User: The target is dual specificity protein phosphatase 19.

Target sequence: MDVMADVERTRLSEVTHVLNVAYGVSNLLPDQLVYKTLQILDIPDTDITSYLEECSGFIELARQQDGVVLVHCNAGVSRSSSVVIGYLMLREGLTFDDAYSQVKLARPSTRPNPGFYQQLQTYKP

Starting minibinder sequence: SKRRVRRMRLALMFLAHAGAQGGSPEHARMLRLLKRLLAIIEAQPDDNPDEALLARIRRQLLRAADIIFRDQDVHVIPRQ

Computed backbone of the complex, before any changes:
């Protein structure tokens, strides 16, 4: 299963906002989409929780405007999924276990690096 | 209708950007496909597009997205 199968109802053509959490990746369509960029290193020592309020605020604002948010990282399986897990915990009130399960169900390749996993597991919103 | 053609154009442009970030021959093939699809959709009238053609373009768009995003950590958060 991949992310395109999970988003058939929302479709890629409906994306209005892009949260880019990749390191060194440019945003090409600035006149067409609303971007927020945070350059997050995918190493266990990175403090992922320090990014969660800013990322969750962007996602929440977009959704309040009837927008669809693409959370994107150009490599790996850790950074975007960690941000989405954090968003579900902060703004949807899910426990870590429930947020992780929901994201993993939607995209089975999801695998936060061990540092991010531990940080999210102990995070107190 | 014209919203659907416009939205498909935007999706094709976004995928072309994402594909250009990759360096593999597979991404290069998808970029060439996306450029051809963009030319086809630009030729469609906004008011009365060929719906069968749009359906074929949509299928190829989804296939290209699968290939381009295979190695990327991508999540879509739907509207409320």
């Amino acid at each position: 299963m991949d992310v395109m199968a999970d988003v058939e109802r929302t479709r890629l053509s409906e994306v209005t906002h892009v949260l880019n959490v990749a390191y060194g990746v440019s945003n090409l369509l600035p006149d067409q989409l609303v971007y927020k960029t945070l350059q997050i290193l995918d190493i266990p020592d990175t403090d992922i929780t320090s990014y969660l309020e800013e990322c969750s605020g962007f996602i929440e604002l977009a959704r309040q405007q009837d927008g669809v948010v693409l959370v994107h990282c150009n490599a790996g399986v850790s950074r975007s999924s960690s941000v989405v897990i954090g968003y579900l915990m902060l703004r949807e009130g899910l426990t870590f276990d429930d947020a992780y399960s929901q994201v993993k169900l939607a995209r089975p390749s999801t695998r936060p690096n061990p540092g991010f996993y531990q940080q999210l597991q102990t995070y107190k919103p | 209708s014209k919203r659907r053609v416009r939205r498909m154009r935007l999706a094709l442009m976004f995928l072309a950007h994402a594909g250009a970030q990759g360096g593999s021959p597979e991404h290069a093939r998808m970029l060439r496909l996306l450029k051809r699809l963009l030319a086809i959709i630009e030729a469609q009238p906004d008011d009365n597009p060929d719906e069968a053609l749009l359906a074929r373009i949509r299928r190829q768009l989804l296939r290209a997205a699968d290939i381009i995003f295979r190695d990327q950590d991508v999540h879509v958060i739907p509207r409320q």

All structures and binding effects discussed here are computed predictions, not measurements. What does the binder mutation Gln72→Leu do?

Expert: It comes out behind in the prediction. From a binder loop, Gln72 hydrogen-bonds to the target's His72, rests against Asn74 and reaches Arg107 through its backbone. Leucine has no polar side-chain group, which may matter, but this candidate cannot be placed reliably on the target.

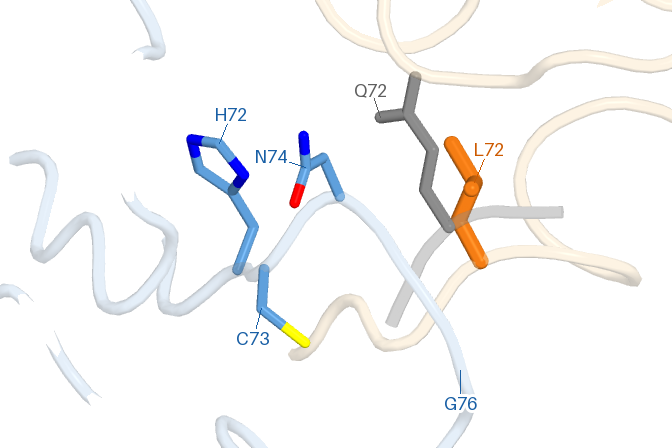
Gln72→Leu, with the old side chain gray, the new one orange, and target His72, Cys73, Asn74 and Gly76 blue. Throughout, dashed lines are the polar contacts of just the one model drawn; the discussion ignores those that don't recur across predictions.

User: What about Phe69→Asp?

Expert: This candidate is expected to be a weaker binder. Phe69, in the binder's third helix, lies against target Met4. No dependable structure emerges with aspartate, but a small, charged group plausibly makes a poor partner for that nonpolar side chain.

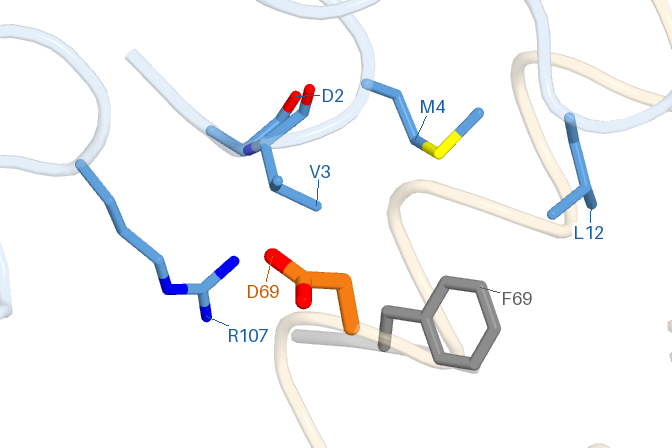
Phe69→Asp, overlaid on the parent's pose, near target Met4, Leu12 and Arg107.

User: And Leu15→Met?

Expert: The mutation is computed to be unfavorable. Leu15, in the binder's first helix, touches target Leu12, whereas the methionine variant's placement is uncertain. Both residues are hydrophobic, so leucine's branched shape may be what counts.

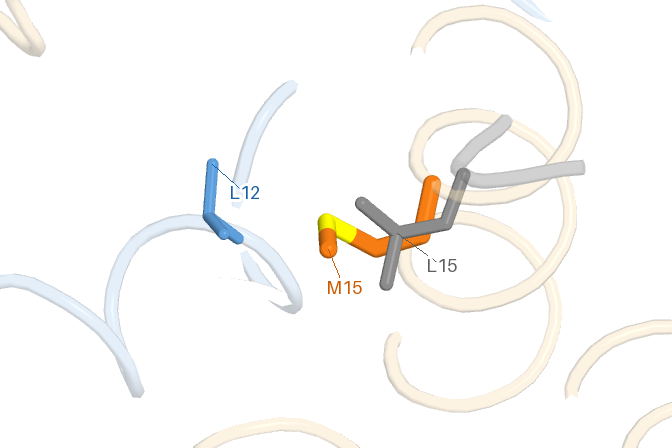
Leu15→Met beside target Leu12.

User: How does Asp66→Asn fare?

Expert: It comes out about level in the prediction. Binder Asp66, in the third helix, only grazes target Met4, while the neutral asparagine meets target Glu8. Elsewhere, the binder's strand gains contacts with target Met4, Ala5 and Thr10, and binder Phe14 loses target Leu12 and Leu33. These shifts may offset each other, and the parent sequence stays.

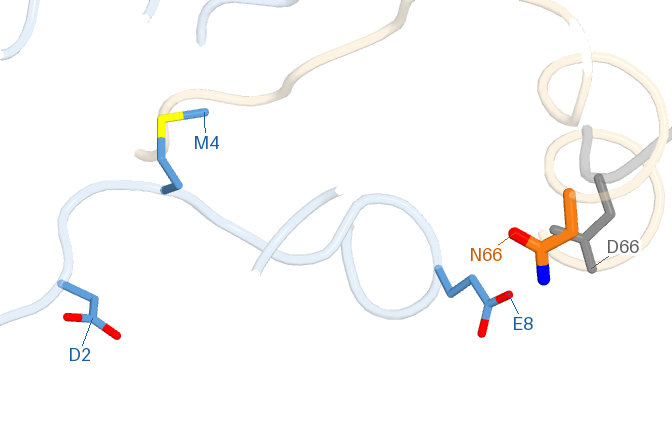
Asp66→Asn with target Asp2, Met4 and Glu8.

User: What happens with Arg7→Lys?

Expert: Predicted binding is essentially unchanged, so arginine stays. Either residue leans from the first helix onto target Ser13, consistent with one long, positive side chain standing in for another.

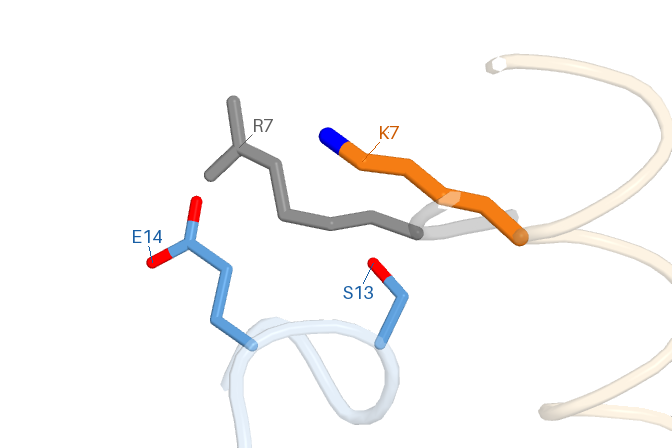
Arg7→Lys near target Ser13 and Glu14.

User: And Asp71→Asn?

Expert: It is predicted to destabilize the complex. Asp71, at the end of the binder's third helix, only brushes target Asn74, Ala75 and Gly76, and the variant has no trustworthy bound arrangement. Such faint contacts do not explain the result.

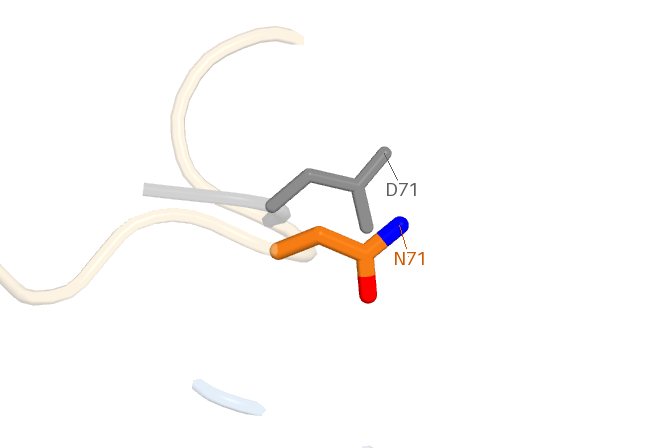
Asp71→Asn, with no target residue close enough to be drawn.

User: What does Phe14→Tyr do?

Expert: It is computed to be roughly neutral and is not kept. Phe14, in the first helix, nestles among target Leu12, Leu29, Leu33 and Leu70. Tyrosine trades Leu12 for Leu28 within that patch and adds a hydrogen bond to target His72. The bond may only repay the cost of taking a hydroxyl out of water.

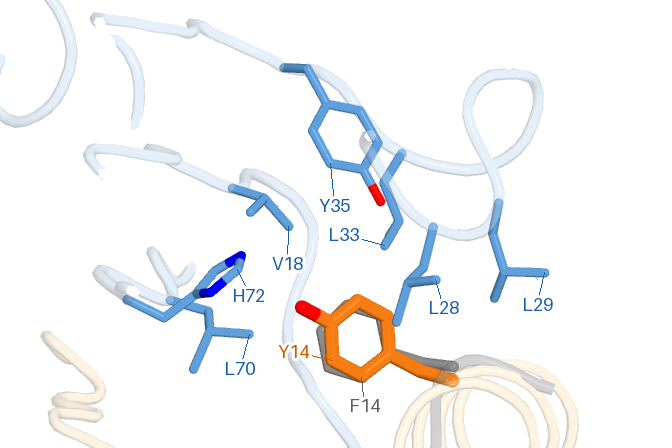
Phe14→Tyr among target Leu28, Leu29, Leu33, Leu70 and His72.

User: How about Leu10→Val?

Expert: This candidate comes out ahead in the prediction and becomes the parent sequence. Leu10, in the first helix, touches target Gln32, while valine touches both Gln32 and Leu33. Binder Pro78 also gains target Val3, although binder Phe14 loses target Leu12 and Leu33. The shorter side chain may let the helix settle differently against this target loop.

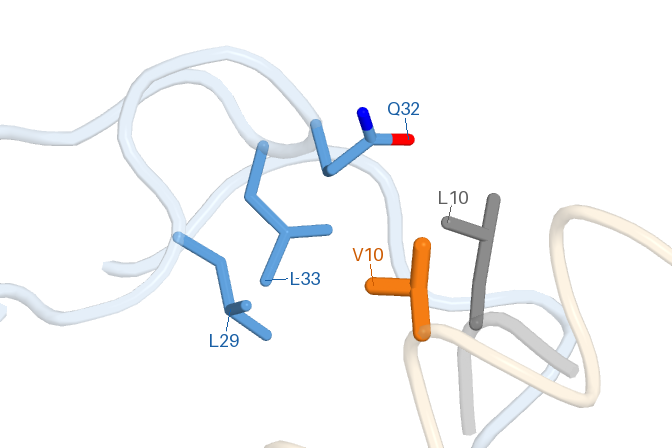
Leu10→Val beside target Leu29, Gln32 and Leu33.

User: What about Arg9→Ile?

Expert: The candidate is expected to be a much stronger binder, and Ile9 joins Val10 in the parent sequence. Neither arginine nor isoleucine holds a steady target contact from this first-helix position, so the effect appears indirect. Binder Arg4 gains a hydrogen bond to target Ser13 and a salt bridge to Glu14, while binder Ala11 loses target Leu12 and Ser13, and binder Asp73 loses its backbone bond to target Gly76. Removing a charge from an arginine-rich stretch may reposition the helix, but the contacts do not explain the size of the gain.

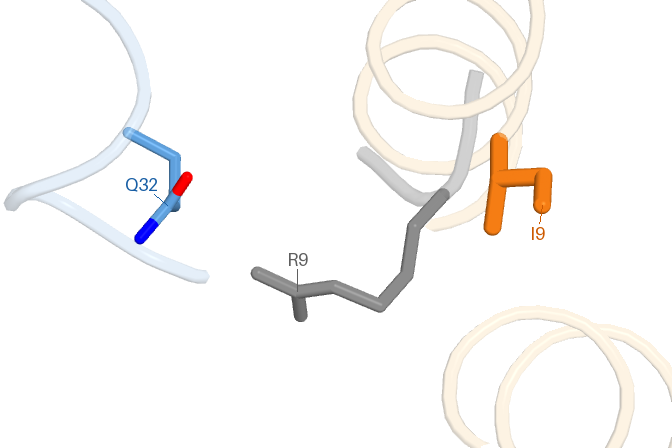
Arg9→Ile with target Gln32.

User: And Gln72→Met?

Expert: It falls behind the parent sequence in the prediction. Methionine keeps the backbone hydrogen bond to target Arg107 and lies against His72 and Asn74, but gives up glutamine's hydrogen bond to His72. Together with the leucine result, this suggests that nonpolar contact is a poor substitute for the amide.

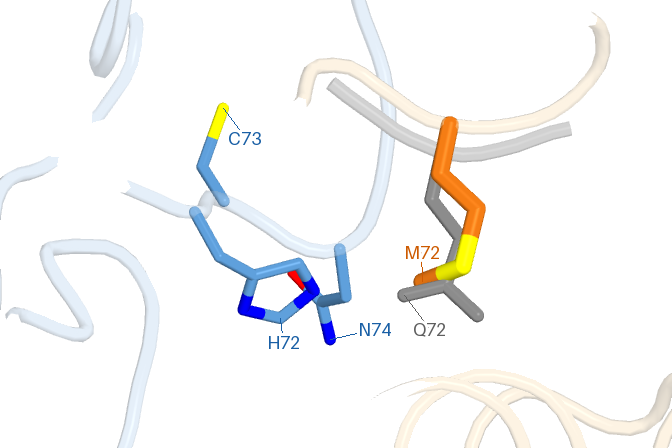
Gln72→Met near target His72, Cys73 and Asn74.

User: What happens with Asp73→Phe?

Expert: The prediction is a destabilized complex. Binder Asp73, in a loop, hydrogen-bonds to the backbone of target Cys73, Ser78 and Ser80, and to the Ser80 side chain. This is the phosphatase's phosphate-binding loop, so a carboxylate probably suits it by mimicking phosphate. Phenylalanine loses those bonds and lies against target Val77, Arg107, Ser109 and Thr110.

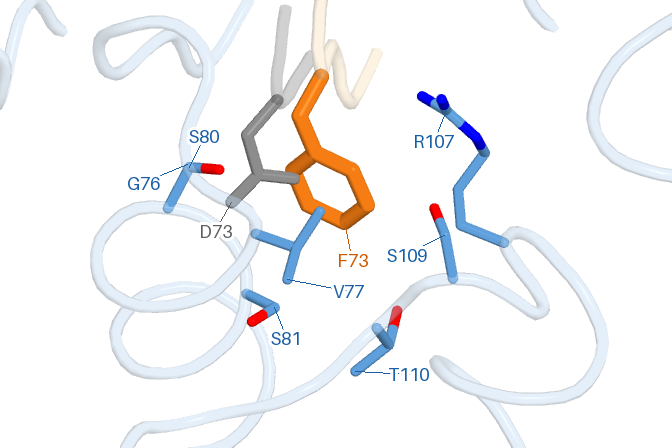
Asp73→Phe among target Val77, Ser80, Arg107, Ser109 and Thr110.

User: How does Gln72→Lys fare?

Expert: A weaker binder is expected. Lysine retains the backbone bond to target Arg107, but its side chain hydrogen-bonds to Asn74 instead of His72, and binder Phe69 loses contact with target Arg107. With leucine and methionine also behind, the position seems to prefer a neutral amide to either a nonpolar or a positive group.

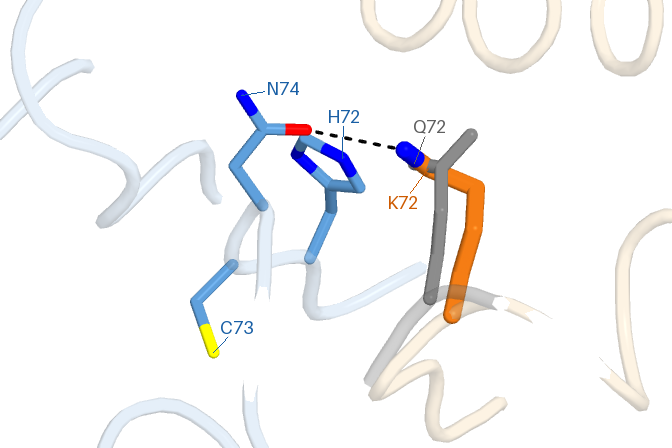
Gln72→Lys beside target His72, Cys73 and Asn74.

User: What about Phe14→Gln?

Expert: It is predicted to stabilize the complex and is carried forward with Ile9 and Val10. In the parent sequence, Phe14 now sits against target Val18, Asn20, Asn27, Tyr35, Leu70 and His72. Glutamine stays against Tyr35 and His72 while hydrogen-bonding to Asn27, His72 and the backbone of Ser26 and Leu28. Its amide apparently satisfies polar groups that a phenyl ring can only cover.

Elsewhere, binder Asp73 rearranges its hydrogen bonds, and binder Gln72 loses its bond to target His72, so that bond is evidently dispensable in this setting.

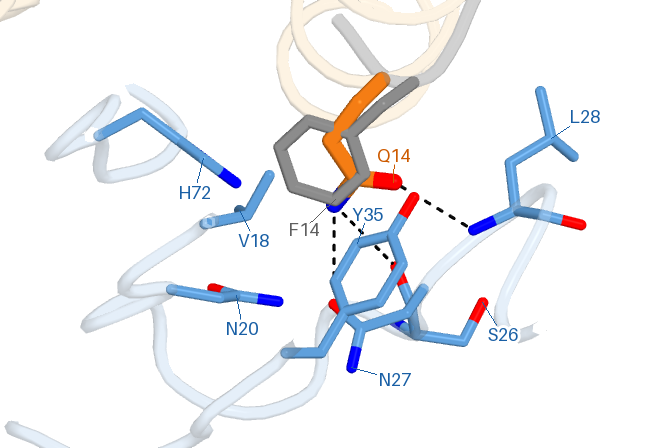
Phe14→Gln among target Ser26, Asn27, Leu28, Tyr35 and His72.

User: And Arg7→Asn?

Expert: The prediction is about a tie, leaving the parent sequence as it is. Arg7 now lies along target Ser13, Glu14 and Val15 and hydrogen-bonds to the Val15 backbone. Asparagine touches less of that stretch but bonds to the backbone of both Ser13 and Val15, suggesting that a positive charge is optional here.

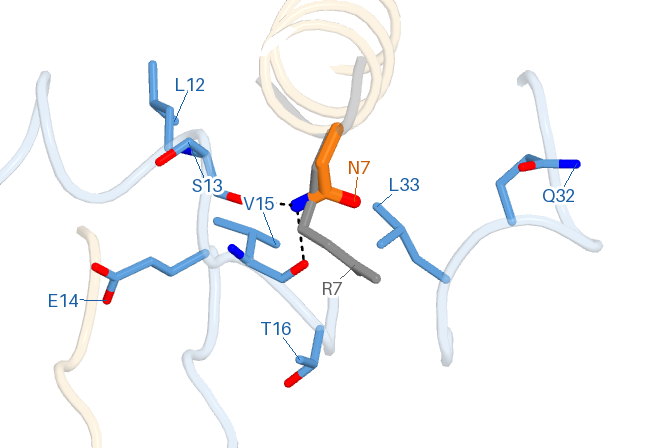
Arg7→Asn near target Ser13, Glu14 and Val15.

User: What does Gln14→Tyr do?

Expert: This mutation is computed to be unfavorable. Tyrosine contacts target Val18, Tyr35 and His72 and hydrogen-bonds to Asn20 and His72, but forfeits glutamine's bonds to Ser26, Asn27 and Leu28. Binder Gln72 regains its bond to target His72 without rescuing the candidate. Since tyrosine and phenylalanine come out level in the earlier comparison, glutamine's advantage probably lies in bonding to that target loop.

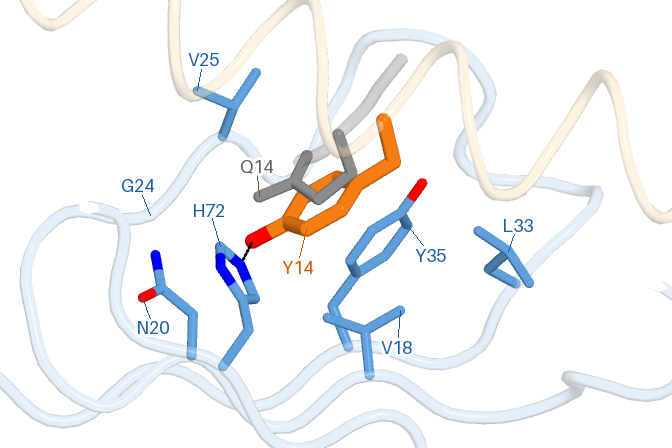
Gln14→Tyr with target Val18, Asn20, Tyr35 and His72.

User: How about His75→Pro?

Expert: It comes out far behind in the prediction. His75, in the binder's strand, pairs backbone to backbone with target Val71, hydrogen-bonds to Ser81 and fits against Ser80, Ser81, Val84 and Arg107. Proline makes only a backbone bond to target Arg107. It lacks a backbone NH and restricts the chain's shape, so it likely disrupts strand pairing as well as removing the histidine's contacts. Even binder Gln14 loses its hold on target Asn27 and Tyr35.

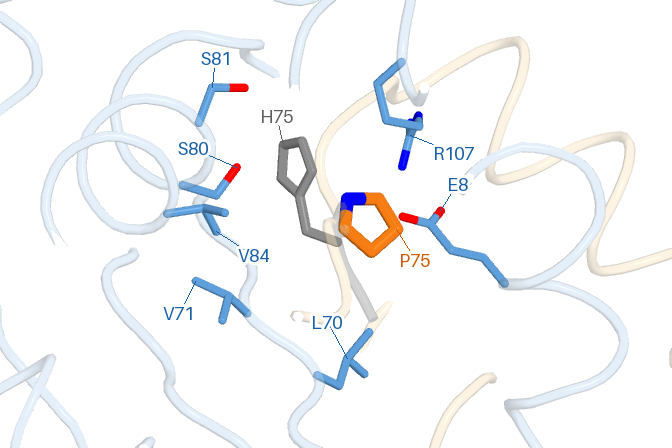
His75→Pro among target Val71, Ser80, Ser81, Val84 and Arg107.

User: And His17→Leu?

Expert: Binding is expected to be weaker. His17, in the first helix, hydrogen-bonds to both the backbone and side chain of target Ser26 and rests on Leu28. Leucine touches target Val25 and Leu28 but cannot make those bonds, and binder Gln14 also loses its bond to target Asn27. This loop again seems to favor a polar partner.

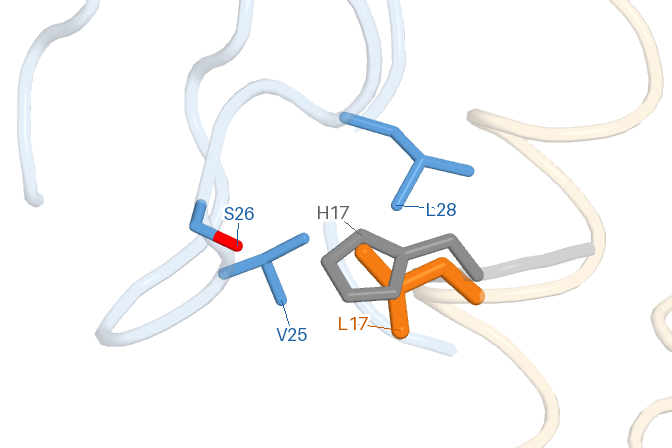
His17→Leu beside target Val25, Ser26 and Leu28.

User: Which design is best overall, and what does this target want from a binder?

Expert: The best carries Arg9→Ile + Leu10→Val + Phe14→Gln. It comes out far ahead of the start in the prediction, with a confidently modelled interface.

Final sequence: SKRRVRRMIVALMQLAHAGAQGGSPEHARMLRLLKRLLAIIEAQPDDNPDEALLARIRRQLLRAADIIFRDQDVHVIPRQ

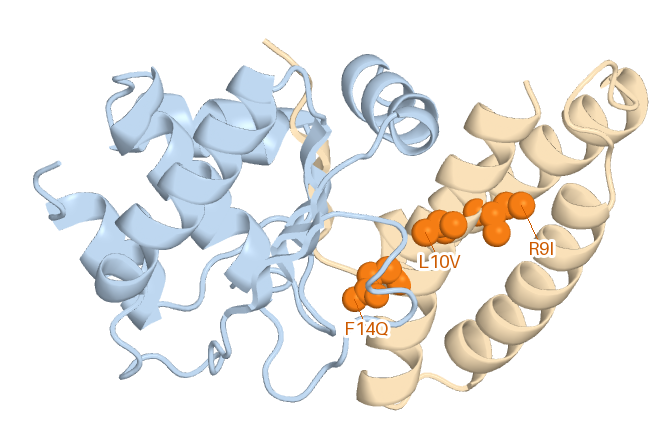
The final complex, with the target pale blue, the binder pale orange, and Ile9, Val10 and Gln14 of the binder as orange spheres.

Near the binder's C-terminus, the predictions favor a small carboxylate at position 73 for the phosphate-binding loop, glutamine at 72, and a strand that pairs with the target's. Binder His75 and Ile77 pair with target Val71 and Val69, respectively, and binder Arg79 forms salt bridges with target Glu14 and Asp66, though no candidate tests positions 77 or 79. In the third helix, aromatic Phe69 is preferred to an acid.

Along the first helix, they favor compact valine at 10, leucine at 15, and hydrogen-bonding side chains at 14 and 17 facing the target's Ser26 to Leu28 loop. Isoleucine at 9 brings a large predicted gain without a steady target contact, while position 7 tolerates lysine or asparagine.

The predictions argue most strongly against proline at binder position 75. They also disfavor aromatic rings at 14 and 73, leucine at 17, nonpolar or positive replacements at 72, and even the mild-looking swaps to methionine at 15 and asparagine at 71.